Q: The target is a carbohydrate kinase PfkB domain-containing protein from Cyanophyceae.

Target sequence: MARGLFVGLMTLDCLYRVDHVPAANEKLVAQDCLLLAGGPATNAAVTFAHLGHQATVMGALGQHPLTQLIRAELSQHGVAIAPLLSDTPEPPPLSTSLITLATGERAVVSRNAVGRQRHRHRSWRLP

Starting minibinder: ELLVVVHPQDFQGEPAMIEAFDRLIEIGLPVFVEIDGEMIPFQVLSRRREPDPEGKPQWDAKEIN

The predicted pose of the binder on its target:
């Protein structure tokens, strides 16, 4: 039995399965809708728990009602939460994916942590 | 014993990152950081006073291997 602490993003991901990505002003009805907890740290923690170990995710998770969906899903996977910024009323980071049924291709809209723009991503010093 | 893994890519914004690393420094265990698909172990030592050139917080860390 091992214990793991996974530090990073906890997102709420909304996945729609669609026939095609809609054009501007087009309205379509998705074939399916899934709400999942996501993010690299979250995914790693869930995998670790499925391997039979004790997993904890450390990340921002405040008081917004949408956080309850993340908490419920992680509890279902046996993943504990060590919340950061636990008093914030802000919603968790959100993403929406449209998955095209025929190809499995994805179109993603996300709003991850504010102030996060760049992708050179060693923002901390290494010796 | 506790395995600690950090997924650093703008995970929660600056305040969350500061709070996270303050806790990790207090724990004092090696942390594994995923960099370009590699898991690299570090000992996190202290937060620097100076931010990086883009204004983000920085920490002194020592690669273990």

A: Every structure here is computed rather than measured, as is every verdict on whether binding rises, falls or holds.

Q: Does V5L+P15I give the binder better predicted affinity than the starting design, our first incumbent?

A: No, far poorer. Binder V5 pairs its backbone with target L5 and V7 and rests against F6, while binder P15 meets target L85. The variant has no reliable placement, so neither swap can be singled out.

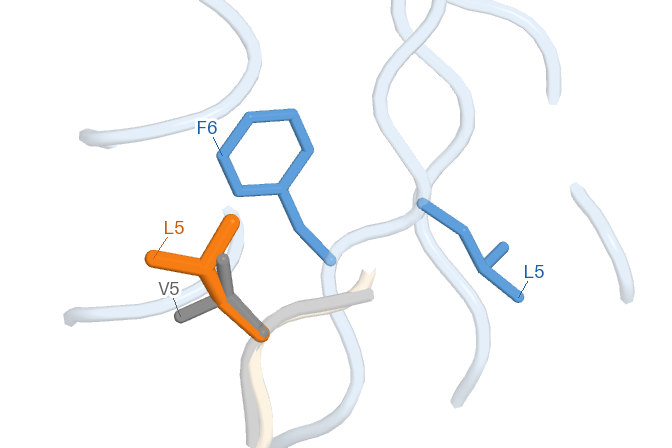
V5L beside target L5 and F6, with the old side chain gray, the new one orange and target residues blue. The close-ups each come from a single predicted structure, whose polar contacts are dashed; the text goes by what most predictions agree on, which may be fewer bonds.

Q: Suppose F11Y+R23L+L24Y+F42Y were present. Would this be a poorer binder?

A: Yes, much poorer in the prediction, with no dependable pose. Binder F11 and L24 both contact target V7, binder R23 meets target M58 and L84, and binder F42 meets target W124 and L126. Tyrosine's hydroxyl or bulk may fit these nonpolar patches badly.

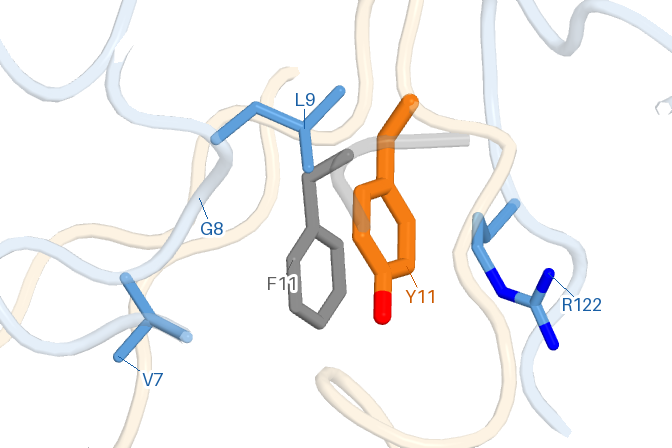
F11Y near target V7, G8, L9 and R122.

Q: Does V5I+H7Y weaken the interaction?

A: No, the modelled interaction tightens greatly, making this the incumbent. Both positions keep their backbone hydrogen bonds, and binder Y7 adds target F6 to its contacts with P40 and A41. The binder shifts, its D10 gaining a backbone bond to target L9 and its F11 leaving target G8. The larger side chains may fill this surface better, though their contributions cannot be separated.

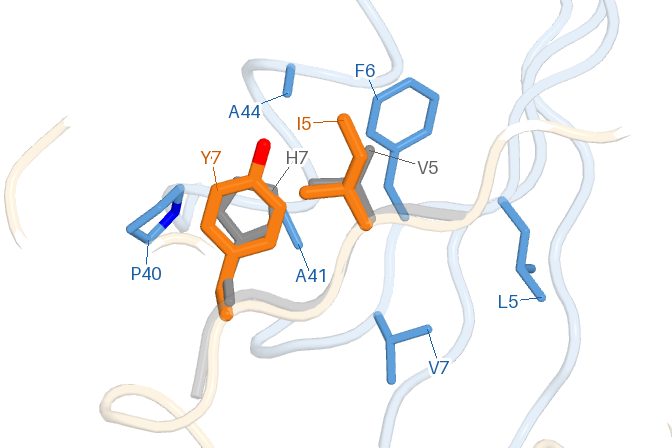
V5I+H7Y with target L5, F6, V7, P40, A41 and A44.

Q: Is Q12R+E14Y+A20S+E63N beneficial, detrimental or neutral?

A: Strongly detrimental to predicted binding. In the incumbent, Q12 contacts target A60 and P93, A20 target L84, and E63 target L126, while E14 forms a salt bridge with target R118. Losing that pairing while adding an arginine may hurt, but the variant's geometry is unresolved.

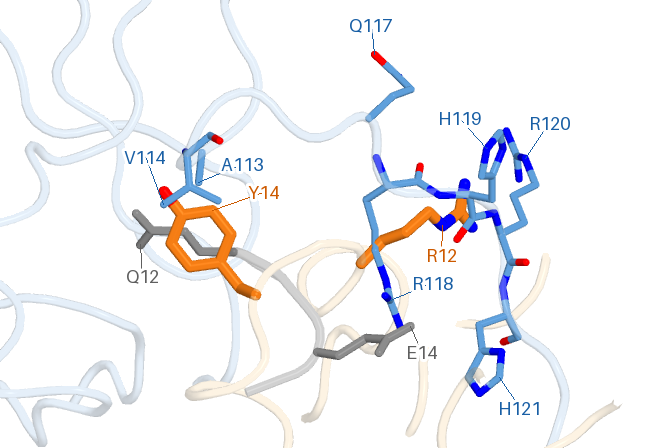
Q12R+E14Y overlaid on the incumbent's pose, near target Q117, R118 and R120.

Q: Does Y7F+A16Y impair binding?

A: Yes, computed binding suffers severely, and no clear pose emerges. Binder Y7, against target F6, P40 and A41, loses its hydroxyl, while little A16 becomes bulky beside target L85. Either could be responsible.

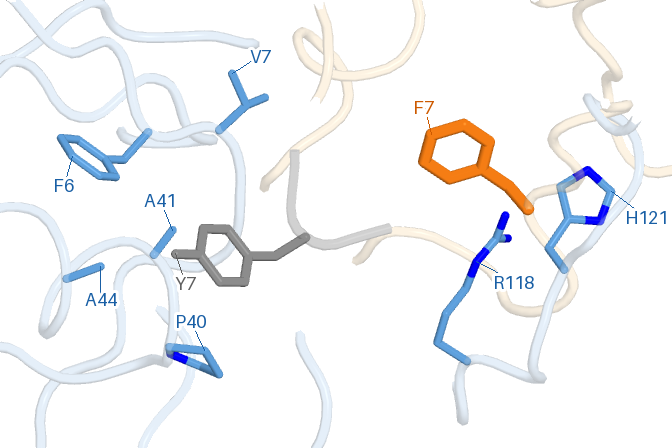
Y7F overlaid on the incumbent's pose, near target F6, P40 and A41.

Q: Does G13S+A16P+M17F+D52A improve on the incumbent's affinity?

A: No, expected affinity is far poorer. Binder position 16 trades target L85 for A60 and L84, while the other swapped positions make little or no contact. The pose moves, and binder D10 loses its backbone bond to target L9. Proline, lacking a backbone NH, may distort the binder's helix.

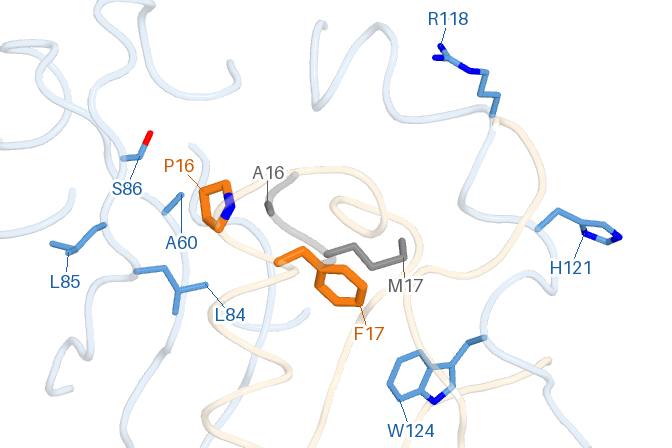
A16P+M17F with target A60, L84, L85 and R118.

Q: With L2Y+E14M+L24S+F42L, would the binder be poorer?

A: Yes, far poorer by prediction, and it cannot be placed reliably. The swaps remove the charge facing target R118 and alter nonpolar contacts: binder L2 with target R3 and G4, L24 with target V7, and F42 with target W124. Several losses may add up.

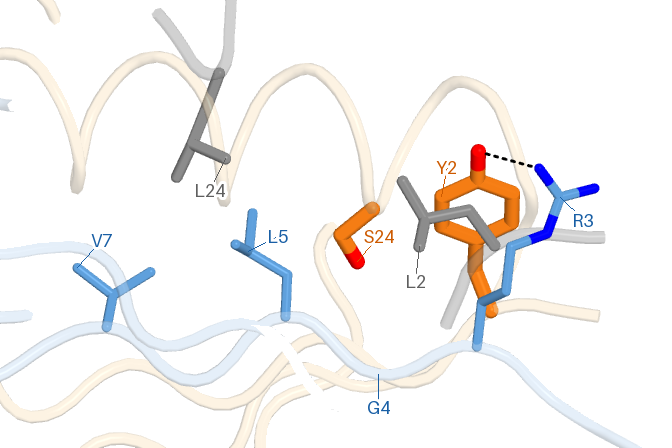
L2Y+L24S beside target R3, G4, L5 and V7.

Q: Does Q9E+I27M weaken the interaction?

A: No, the computed interaction is essentially unaffected, so the incumbent stays. Binder E9 finds no steady partner. Binder M27 reaches target L5 better than isoleucine does, but the pose shifts and binder L24 leaves target V7, perhaps cancelling the gain.

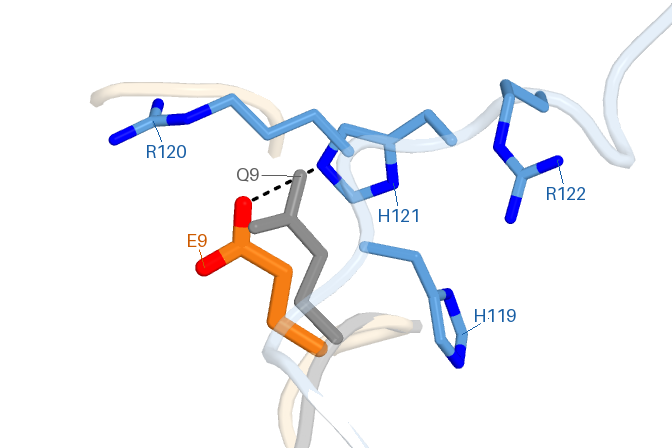
Q9E near target H119, R120, H121 and R122.

Q: Which label suits L3N+I5L+M17F+Q58Y: beneficial, detrimental or neutral?

A: Detrimental, with a large predicted loss and no trustworthy pose. Binder M17 and Q58 only graze the target, whereas L3 and I5 pair with its backbone across R3, L5 and V7. Asparagine and leucine may support that strand less well than the residues they replace.

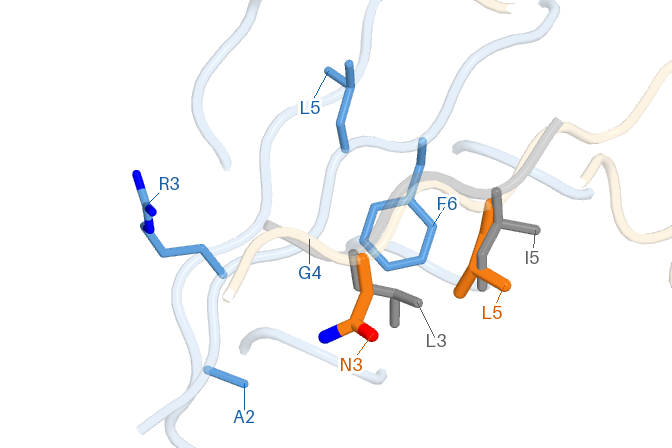
L3N+I5L alongside target R3, G4, L5 and F6.

Q: Does Q9E+E54D impair binding?

A: No, modelled binding is left intact, and the incumbent remains. Binder E9 only brushes target Q117 and R118, and position 54 has no lasting contact either way. Binder A61 gains a backbone bond to target R125 without evident benefit.

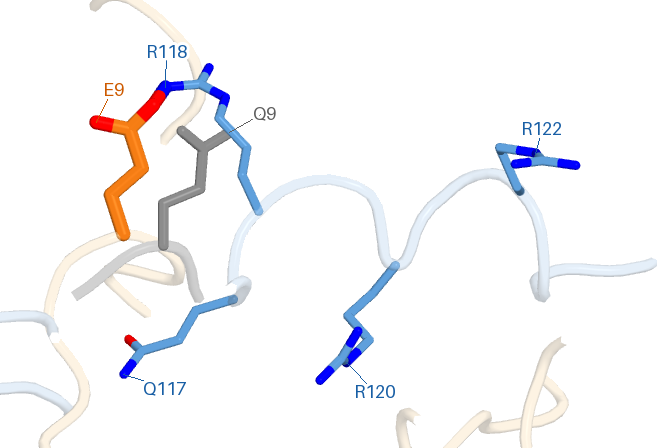
Q9E with target Q117, R118, R120 and R122.

Q: Does L2P+Y7H+Q9E+L45I give better affinity?

A: No, predicted affinity falls sharply, and the placement is uncertain. Binder L45 has no steady contact and Q9E is tolerated in other variants. Suspicion therefore falls on proline beside target R3 and G4, or the smaller histidine against target F6, P40 and A41.

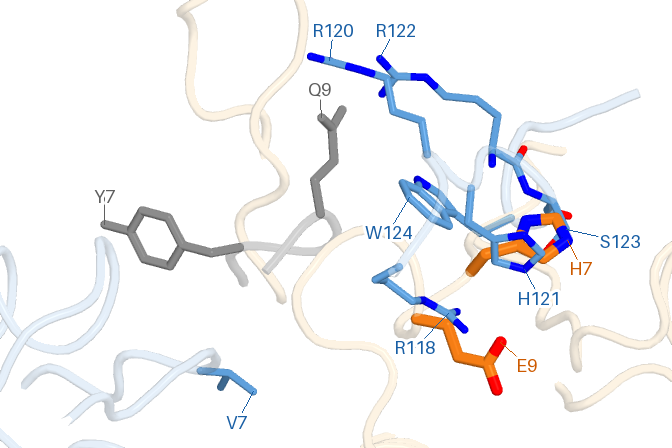
Y7H+Q9E overlaid on the incumbent's pose, near target V7, R118 and H121.

Q: Suppose the binder carried E19F+I27F+P57S+A61M. Would it be poorer?

A: Yes, computed binding is far weaker, with no settled pose. Binder E19 lies against target L84 and hydrogen-bonds to the backbone of L85, which a phenylalanine side chain cannot do. The other positions have at most faint contacts, though added bulk could also matter.

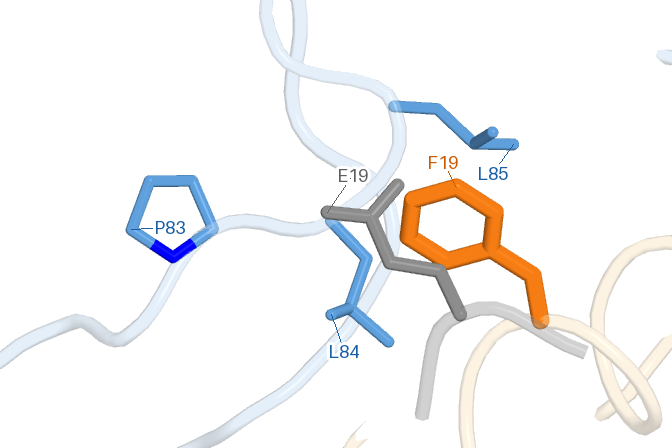
E19F beside target P83, L84 and L85.

Q: Does V4K+E14M+L24A+A61L weaken the interaction?

A: Yes, drastically in the prediction. The swaps put a charge beside target L5, remove the salt bridge to target R118, shrink a partner of target V7 and add bulk near target W124 and L126. Without a credible pose, each remains a suspect.

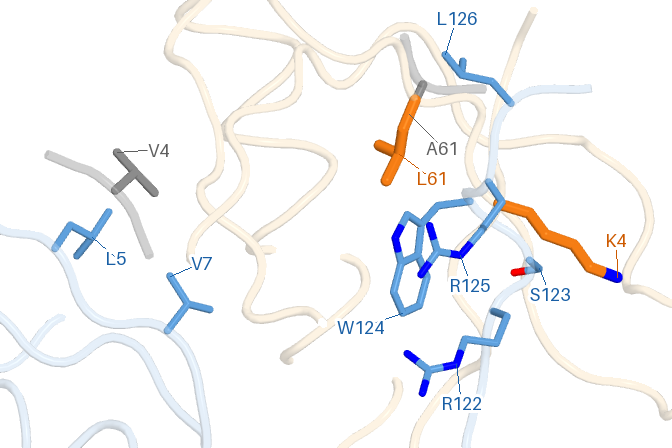
V4K+A61L overlaid on the incumbent's pose, near target L5, V7, W124 and L126.

Q: Would you call Q9E+P15A+M39F+E54D beneficial, detrimental or neutral?

A: Beneficial for predicted binding, and it becomes the incumbent. In a shifted pose, binder E9 settles against target P40 and H121, Y7 exchanges target F6 for A44, and D10 loses its backbone bond to target L9. Binder A15 still meets target L85, while F39 and D54 have no steady target partners. Since Q9E+E54D alone is neutral, P15A or M39F probably contributes, perhaps jointly with that pair.

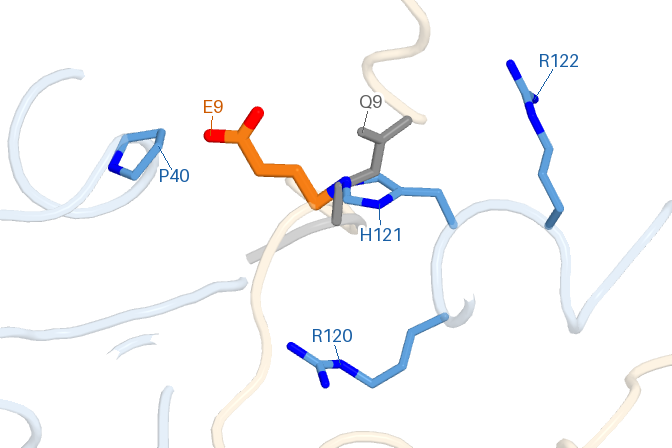
Q9E beside target P40, R120, H121 and R122.

Q: Does I27M+K62V impair binding?

A: No, expected binding holds level, and neither swap is kept. Methionine again makes fuller contact with target L5, while binder position 62 stays unengaged. Binder D10 regains its backbone bond to target L9, so extra contacts need not bring improvement.

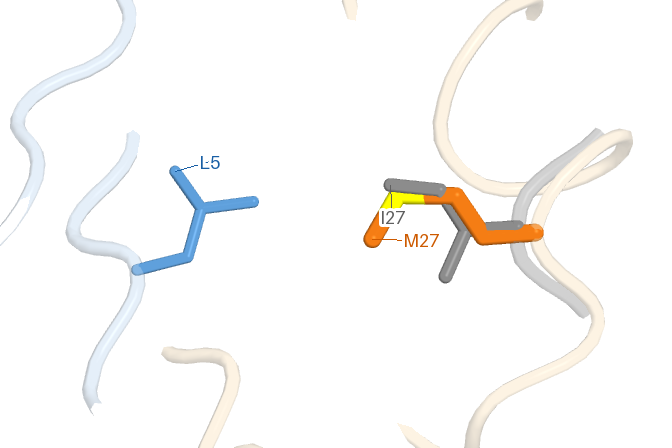
I27M next to target L5.

Q: Does L2V+A20M offer better affinity than the incumbent?

A: No, modelled affinity is poorer. The shorter binder V2 keeps target R3 but loses G4. Binder M20 reaches target V7 as well as L84, while binder F11 and L24 both lose target V7, suggesting that methionine displaces useful packing.

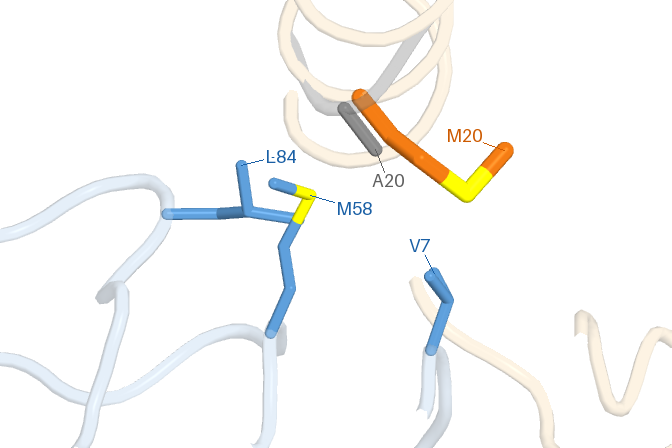
A20M among target V7, M58 and L84.

Q: Would E9K+A20G+F42Y+K56Y make this a poorer binder?

A: No, it is predicted to be about as good, leaving the incumbent in place. Binder K9 gives up target P40 and H121, G20 loosens contact with target L84, Y42 moves from target L126 to W124, and Y56 stays peripheral. New contacts from binder D10 and Q12 to target L9 may compensate.

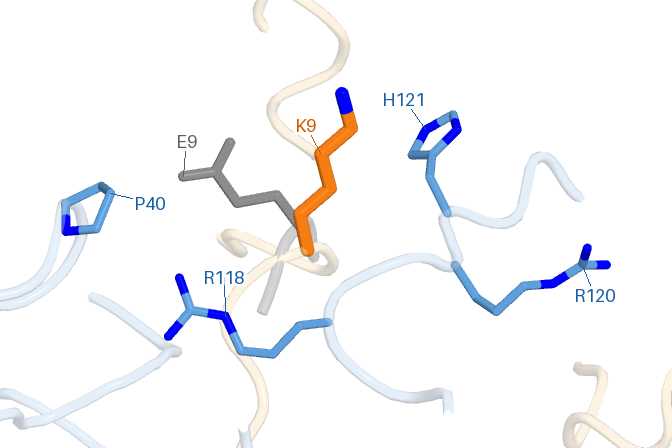
E9K near target P40, R118, R120 and H121.

Q: Does E1R+V4L weaken the interaction?

A: Yes, the computed interaction weakens greatly. Binder position 1 still skims target R3 and position 4 still meets target L5, though binder Y7 loses target A44. Repulsion between arginines or leucine's lower strand preference may contribute, but the contacts do not explain so large a drop.

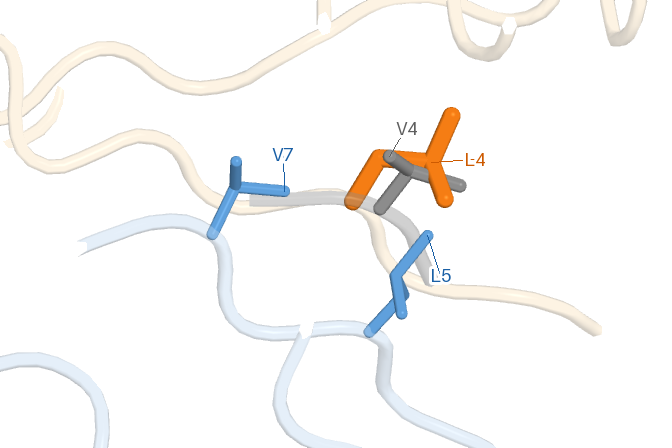
V4L beside target L5 and V7.

Q: Is V33I+V44L beneficial, detrimental or neutral?

A: Neutral by prediction, so it is not carried forward. Binder I33 rests on target W124 as valine does, position 44 still lacks a steady contact, and binder Q58 picks up target S123. These conservative swaps appear to be accommodated.

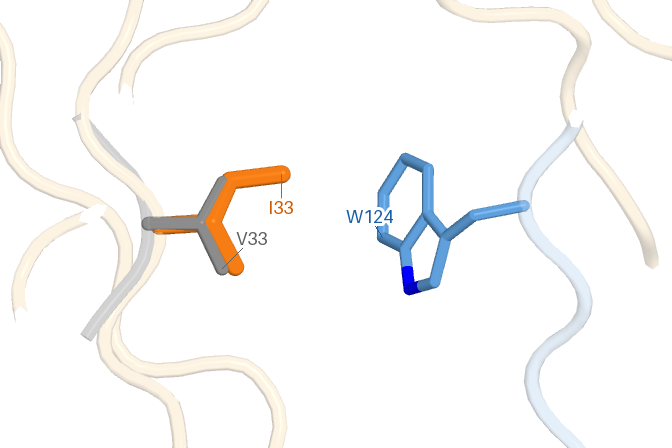
V33I next to target W124.

Q: Which design is best overall?

A: The one carrying V5I+H7Y+Q9E+P15A+M39F+E54D. It is predicted to bind far better than the start, with a confidently modelled interface.

Its sequence: ELLVIVYPEDFQGEAAMIEAFDRLIEIGLPVFVEIDGEFIPFQVLSRRREPDPDGKPQWDAKEIN

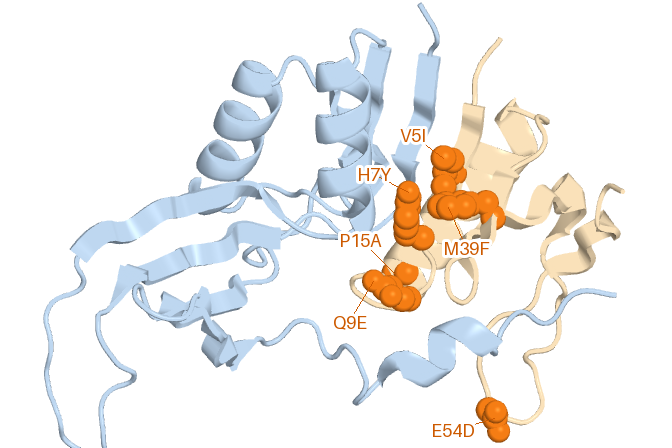
The final complex, with the target pale blue, the binder pale orange and side chains that differ from the start as orange spheres.

Q: What does this target want from a binder?

A: The predictions favor a binder strand whose positions 3, 5 and 7 pair with the backbone of target R3, L5 and V7. It does best with leucines at 2 and 3, beta-branched V4 and I5, and tyrosine at 7 against target P40, A41 and A44.

Around that strand, the favored binder covers target V7 with nonpolar F11 and L24, and faces target L84 and L85 with small alanines at 15, 16 and 20 and hydrogen-bonding E19. Its hydrophobic F21, V33 and F42 meet target W124 or L126, and its D10 pairs with target R120. Binder positions 9 and 27 appear more forgiving.

The predictions argue against leucine at binder positions 4 or 5, polar side chains at 3 or 4, proline or bulk at 16, and replacing L2, E14, E19 or L24. Each of those warnings comes from combined swaps, so none is established alone.